The target is an HTH marR-type domain-containing protein from Roseobacteraceae.

Target sequence: MPVPTRVTDDGVRVIDINVYAPYFLASINSSLSRGASALYQSEFGVGVTEWRVLSWIATEPGCGAARICDGIAIDKGAVSRAITRLETMGLLSATPAANDPRRKYLTLTEAGFDLHARMMEVALEREIELLDGVDPKDYEAFLRVMRKLRANVKHL

Starting minibinder: QPKGAGALEMLLDRLNNPKATDDQRAMLARILERIQKRYEKEYGEDNETAQAFKKAYEEYLERVQ

This is the structural model for those sequences.
């Protein structure tokens, strides 16, 4: 297994960005997010944060904002602003909990599910293009590795 | 191998999955058409990859009639 370091011309040992897995994860996600943000804004009038929040609620109806922050690993302020924008657009409903009105359960409206369906096709187009030239066996192995990394990262 | 050929292979693998539902197949077919049209716009209607996506989309349409 390759060691994720190299030696510079000046003799200094440094991280090898071509082997160091966390750099791949960070740089690929940053590039995907910038492209998605521009595209979703132009086609749907929402950004990538709104897409991530919308899609999380579609998969887990009735969740709260804290669950979304934890699941997507983005900051609470960004999630709160996205929820407010989506609610203002009539795409989600926030229902106060009977025991704690400050805690809200989030569900998509019919318009929210319609937008999710349209955006999902664009998101899947982008995903398939990302996989151009990837062998299906390598992709299956990649998903197995990603699931292990996702489990392991909880203990870091 | 032409740009996009691997994406078509992956998309067809998903489309031909016997566990896929009719709704999932219809969605995948719309993605075929979206990619076809983008390649036509960027590379021309005679582009080899665009034609392959077009053929796959037309085969789907014949199957669901």
């Amino acid at each position: 297994m390759p060691v994720p370091t190299r030696v510079t011309d000046d003799g200094v040992r440094v991280i090898d960005i071509n082997v160091y897995a966390p750099y791949f994860l960070a740089s690929i996600n940053s590039s995907l997010s910038r492209g998605a943000s521009a595209l979703y804004q132009s086609e749907f009038g929402v950004g990538v944060t709104e897409w991530r929040v919308l899609s999380w609620i579609a998969t887990e109806p009735g969740c709260g904002a804290a669950r979304i922050c934890d699941g997507i690993a983005i900051d609470k302020g960004a999630v709160s602003r996205a929820i407010t924008r989506l609610e203002t657009m009539g795409l989600l409903s926030a229902t106060p909990a009977a025991n704690d009105p400050r805690r809200k359960y989030l569900t998509l409206t019919e318009a929210g599910f319609d937008l999710h369906a349209r955006m999902m096709e664009v998101a899947l187009e982008r995903e398939i293009e990302l996989l151009d030239g990837v062998d299906p066996k390598d992709y299956e192995a990649f998903l197995r590795v990603m699931r292990k990394l996702r489990a392991n990262v909880k203990h870091l | 191998q032409p740009k996009g050929a691997g994406a078509l292979e992956m998309l067809l693998d998903r489309l031909n999955n016997p566990k896929a539902t009719d709704d999932q197949r219809a969605m995948l077919a719309r993605i075929l058409e979206r990619i076809q049209k983008r390649y036509e716009k960027e590379y021309g209607e005679d582009n080899e990859t665009a034609q392959a996506f077009k053929k796959a989309y037309e085969e789907y349409l014949e199957r669901v009639q």

All structures and outcomes below come from computational prediction, with nothing measured in the lab.

## Design 1: D13Y

D13Y, in the binder's first helix, is predicted to strengthen binding relative to the starting design. D13 has no persistent contact with the target, whereas Y13 lies against target P136 and hydrogen-bonds to target E140. An aromatic ring is a good partner for proline, and the substitution also removes a negative charge near an acidic surface; either could account for the gain. This design becomes the reference, the running best on which the next substitution is made.

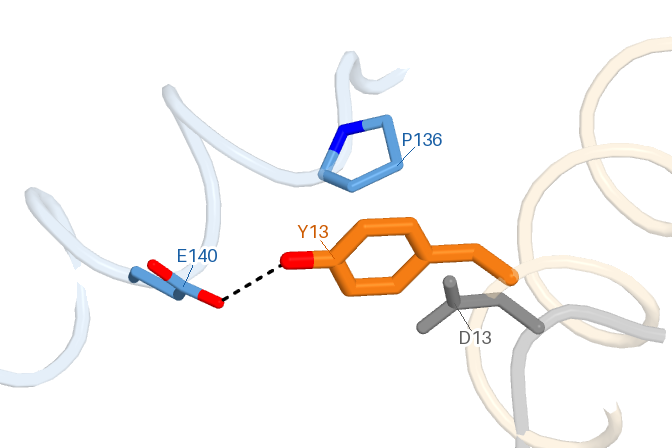
D13Y beside target P136 and E140, with the old side chain in gray, the new one in orange and target residues in blue. In every panel, a dashed line is a polar contact in that particular model; the text follows the consensus of the predictions, so the two can differ.

## Design 2: R38K

With R38K, in the second helix, predicted affinity is essentially unchanged. R38 forms salt bridges with target E125 and E129, and K38 keeps only the one to E129. Binder M27 also shifts its contact from target E121 to M120. A long, positively charged side chain appears sufficient here, even without reaching both glutamates. The reference keeps R38.

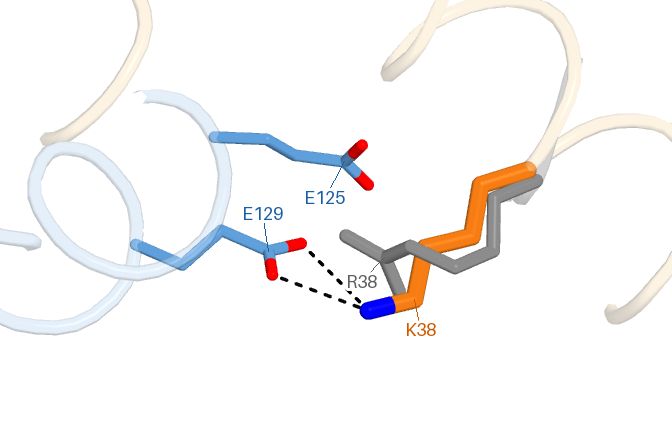
R38K with target E125 and E129.

## Design 3: R14N

R14N is expected to be a much weaker binder. In the reference, R14 extends from the first helix to pair with target E127 and rest against I128. N14 does neither, and binder M10 loses its hold on target I128 and P136. A new salt bridge between binder R34 and target E43 does not compensate. A short, polar side chain probably suits the edge of this hydrophobic patch poorly and unsettles the neighboring packing. The substitution is dropped.

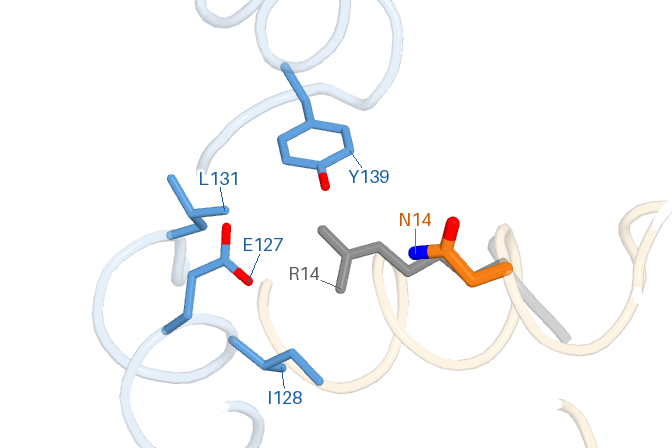
R14N with target E127, I128, L131 and Y139.

## Design 4: K19E

K19E leaves predicted binding about where it was. The position lies in the loop between the binder's first two helices, and neither lysine nor glutamate engages the target steadily. Binder R30 loses its packing against target E121, with no apparent cost. The charge reversal is presumably too far from the interface to matter, and K19 stays.

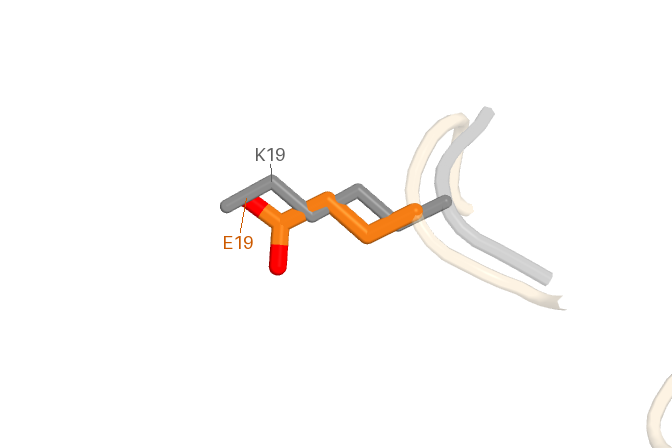
K19E, with no target residue near enough to be drawn.

## Design 5: R38Y

The R38Y design is predicted to bind worse. Y38 gives up the salt bridges to target E125 and E129 and finds no lasting contact in their place. Elsewhere, binder R34 gains a salt bridge to target E121, while binder M10 comes away from I128. Since lysine is tolerated at position 38, the likely problem is the missing positive charge beside the glutamates. R38 is retained.

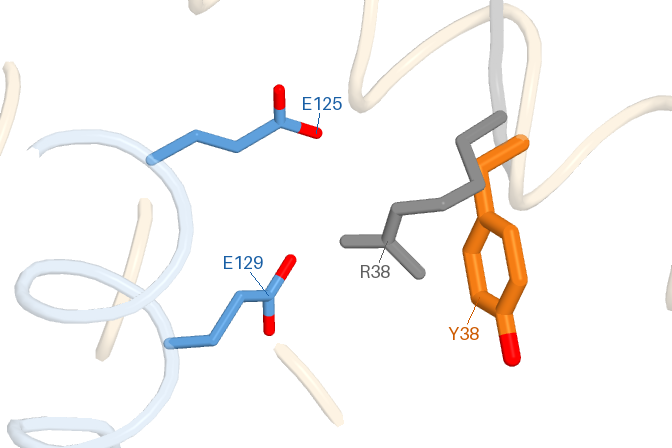
R38Y with target E125 and E129.

## Design 6: E9H

E9H, in the first helix, is computed to be neutral. E9 only grazes target P136, and H9 settles against it more fully, while binder M27 loses contact with target E121. The added contact at the rim of the interface brings no net benefit, so the reference keeps E9.

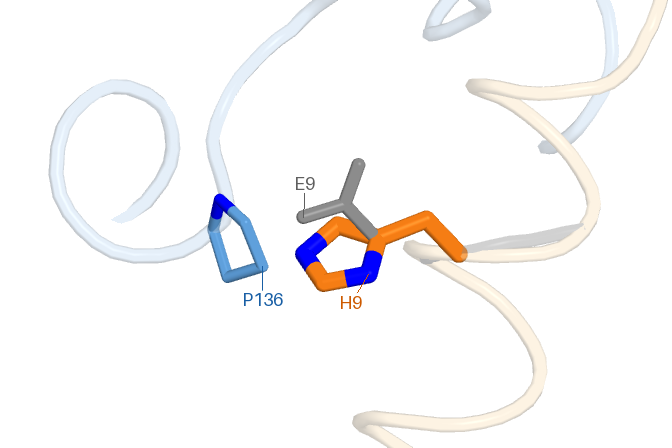
E9H beside target P136.

## Design 7: R38V

Predicted affinity decreases with R38V. Valine is short and uncharged, so the salt bridges to target E125 and E129 disappear, and no other contacts change. This makes it a cleaner test than tyrosine: both uncharged replacements fare worse while lysine holds level, which points to charge pairing as the job of position 38. The reference is unchanged.

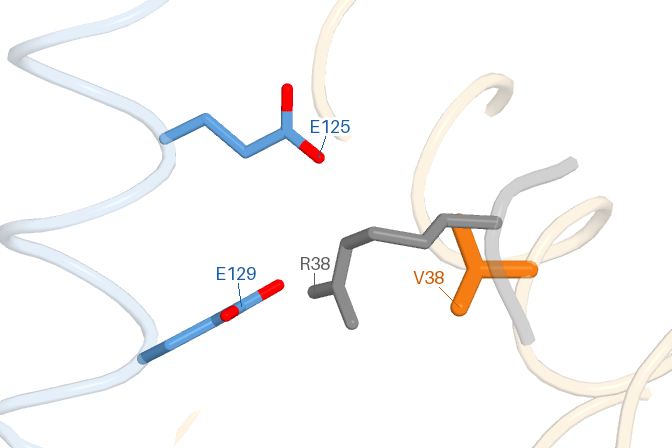
R38V with target E125 and E129.

## Design 8: R30Q

R30Q, in the second helix, is predicted to weaken binding. R30 lies along target E121 and forms a salt bridge with it, whereas the shorter, neutral Q30 hardly reaches that residue. Binder M27 moves from E121 to M120, but the same shift accompanies R38K without a penalty. The lost pairing with E121 is therefore the more likely cause, and R30 stays.

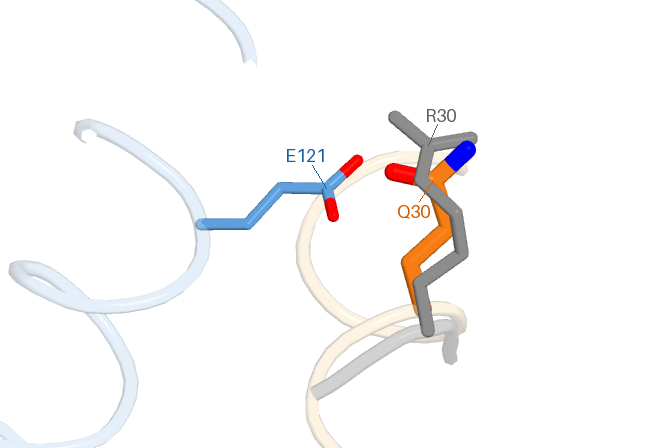
R30Q beside target E121.

## Design 9: M10E

M10E is computed to be unfavorable. From the first helix, M10 fills a hydrophobic patch made of target I128, L131, P136 and Y139. E10 still touches I128 and L131 but no longer P136 or Y139. Binder E9 picks up contact with P136, and binder M27 loses target E121. A carboxylate probably pays a price for shedding water in these nonpolar surroundings, besides covering less of the patch. M10 is kept.

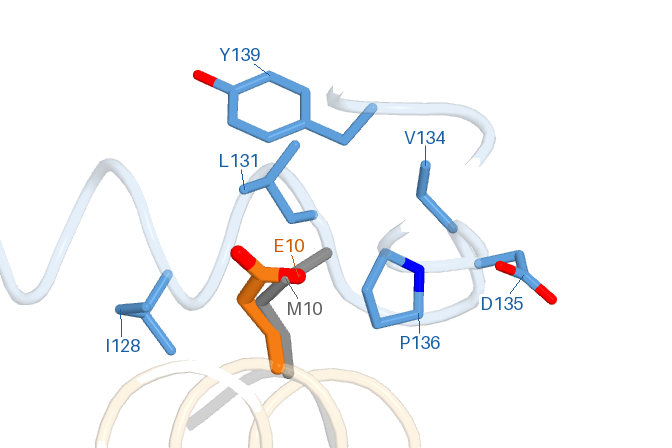
M10E with target I128, L131, V134, D135, P136 and Y139.

## Design 10: R14L

R14L makes no appreciable difference to predicted affinity. L14 cannot form the salt bridge to target E127 and only brushes I128, and binder M10 also loses contact with I128.

Those losses occur with R14N too, so they cannot by themselves explain the large drop seen there. Leucine differs in preserving the contact between binder M10 and target P136. It also favors a helix more than asparagine does and, like the stem of arginine, offers nonpolar surface. These properties may matter more than charge at position 14. With no gain, the reference keeps R14.

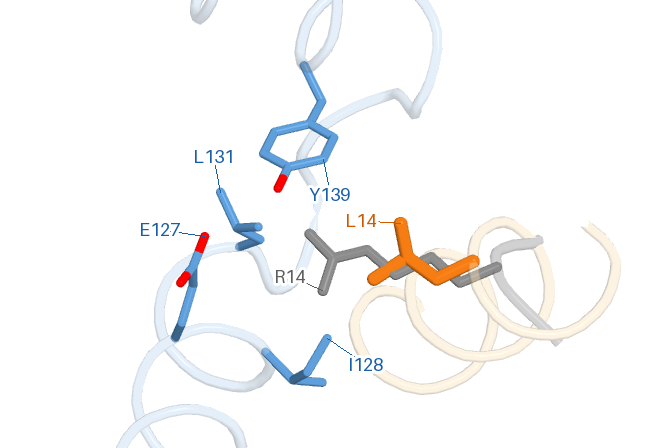
R14L with target E127, I128, L131 and Y139.

## Design 11: A7Y

A7Y is predicted to weaken binding sharply. A7, near the start of the first helix, sits against target I128 and D132, and its backbone hydrogen-bonds to D132. With tyrosine there, the prediction yields no reliable arrangement of the complex, so new contacts cannot be described. The simplest inference is that the ring is too large for a spot where the helix approaches the target so closely. A7 is retained.

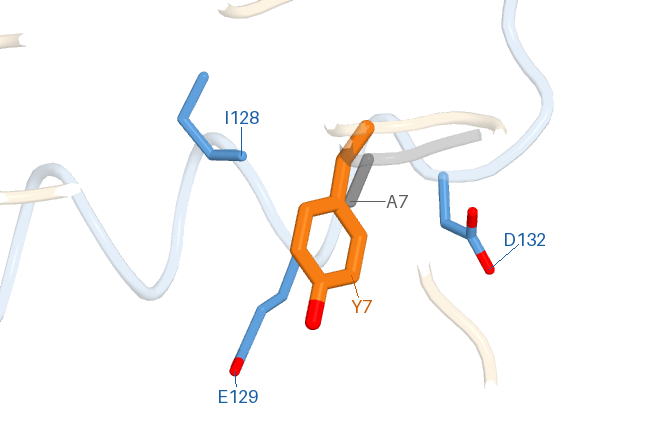
A7Y with target I128, E129 and D132.

## Design 12: G4N

The G4N design is expected to be a stronger binder. G4, in the loop leading into the first helix, makes a backbone hydrogen bond to target D132. N4 instead rests against target E129 and hydrogen-bonds to it. Asparagine's amide can donate a hydrogen bond to a carboxylate, and the side chain adds contact surface that glycine lacks, which plausibly outweighs the lost bond. This design, D13Y/G4N, becomes the reference.

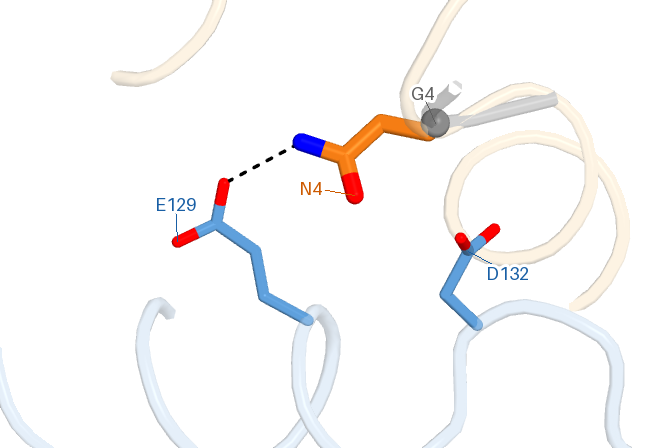
G4N with target E129 and D132.

## Design 13: G6P

Predicted affinity decreases greatly with G6P. G6, at the start of the first helix, hydrogen-bonds to target D132 through its backbone. Proline has no backbone NH to donate, and P6 simply presses against target D132 and G133.

The disturbance spreads: binder N4 loses its contacts with target E129, binder A7 no longer packs against D132, and binder E9 meets P136 but comes near the like-charged target D135. Both the missing donor and the added bulk probably displace this end of the helix. G6 stays.

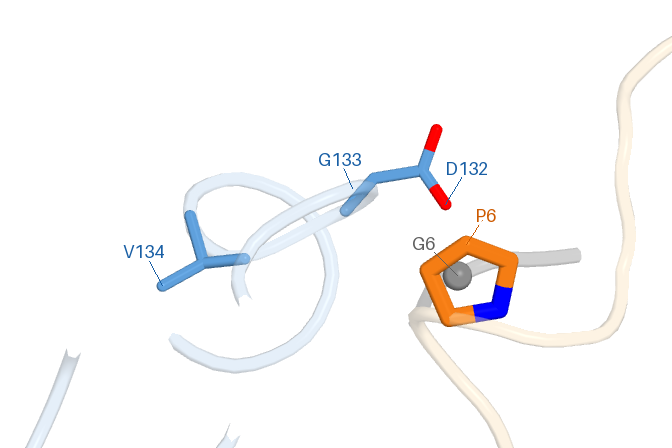
G6P with target D132, G133 and V134.

## Design 14: A7I

A7I is predicted to bind far worse. Locally little seems amiss, since I7 keeps alanine's contacts with target I128 and D132, including the backbone hydrogen bond, and adds one with E129. However, binder N4 lets go of E129, and binder Y13 loses its hydrogen bond to target E140, although binder R14 gains one to target Y139.

Together with A7Y, this suggests that there is room for only a small residue, and that a larger one shifts the helix at its neighbors' expense. The reference keeps A7.

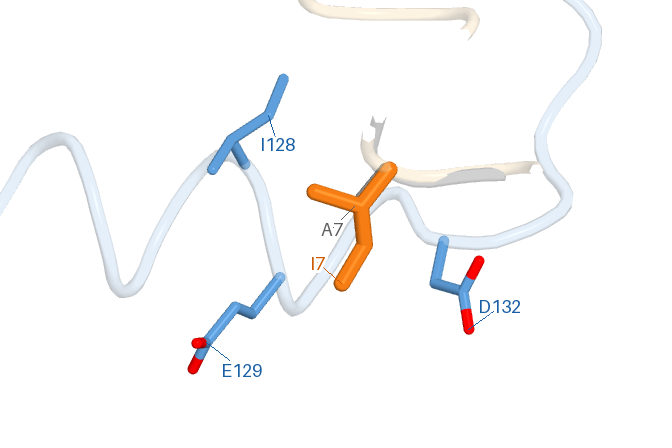
A7I with target I128, E129 and D132.

## Design 15: Y13F

Y13F is expected to bind about as well as the reference. F13 keeps the ring against target P136 but lacks the hydroxyl that hydrogen-bonds to E140. That bond thus seems to contribute little, and the gain from D13Y more likely comes from aromatic packing, removal of the aspartate, or both. Y13 is carried forward.

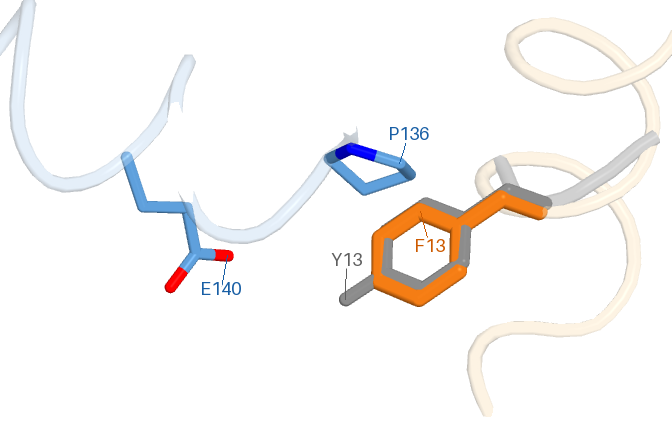
Y13F with target P136 and E140.

## Design 16: M27L

M27L, in the second helix, is computed to be favorable. Both methionine and leucine sit against target L124, so the contacts do not explain the gain. Leucine is less flexible and may fit that nonpolar surface at a smaller cost in side-chain freedom. The substitution is kept.

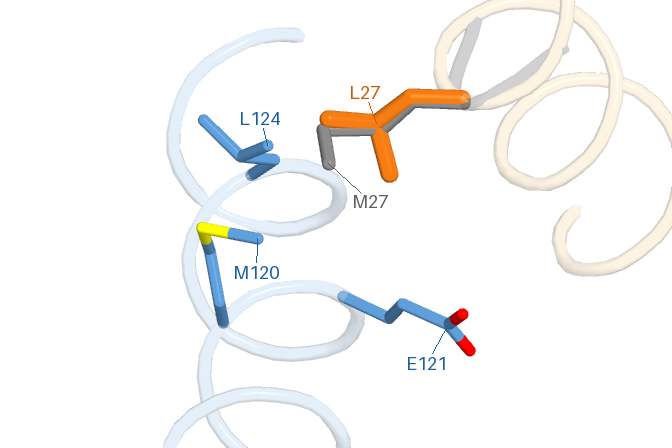
M27L with target M120, E121 and L124.

## Final design

The best design overall is G4N/D13Y/M27L. It is predicted to bind far better than the starting minibinder, and its interface is modelled with confidence.

Final sequence: QPKNAGALEMLLYRLNNPKATDDQRALLARILERIQKRYEKEYGEDNETAQAFKKAYEEYLERVQ

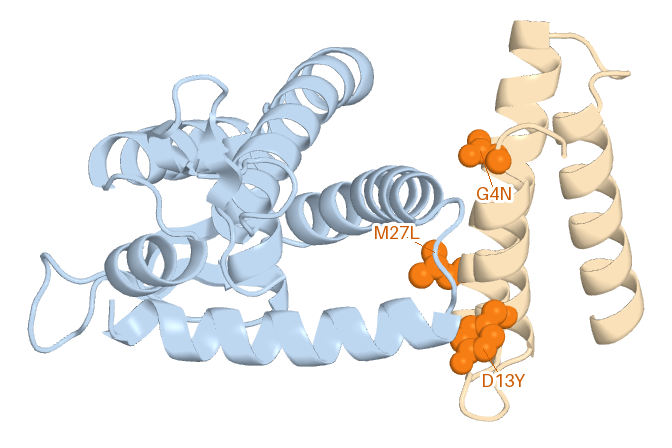
The final complex, with the target in pale blue, the binder in pale orange and the side chains that differ from the start as orange spheres.

## What the target wants

The predictions favor a binder that covers the target's hydrophobic residues from L124 to Y139 while pairing with the acidic residues alongside them.

The closest fit is at the start of the binder's first helix. Glycine at position 6 and alanine at 7 let the backbone hydrogen-bond to target D132. Proline at 6 and bulky residues at 7 are strongly disfavored, even when they add contacts. Just before the helix, asparagine at 4 is preferred to glycine and engages target E129.

Further along, position 10 favors a hydrophobic side chain such as methionine for target I128, L131, P136 and Y139, and glutamate is best avoided. Position 13 favors an aromatic ring against P136, with the hydroxyl optional. Position 14 accepts arginine or leucine, but asparagine carries a large predicted penalty.

On the second helix, leucine at 27 is preferred to methionine against target L124. Long, positive side chains are favored at 30, facing E121, and at 38, facing E125 and E129, where lysine also serves. Neutral replacements at either position lower predicted affinity. Binder L11, I31, R34 and I35 also line the interface but remain untested, while the substitutions tried at 9 and 19 make little predicted difference.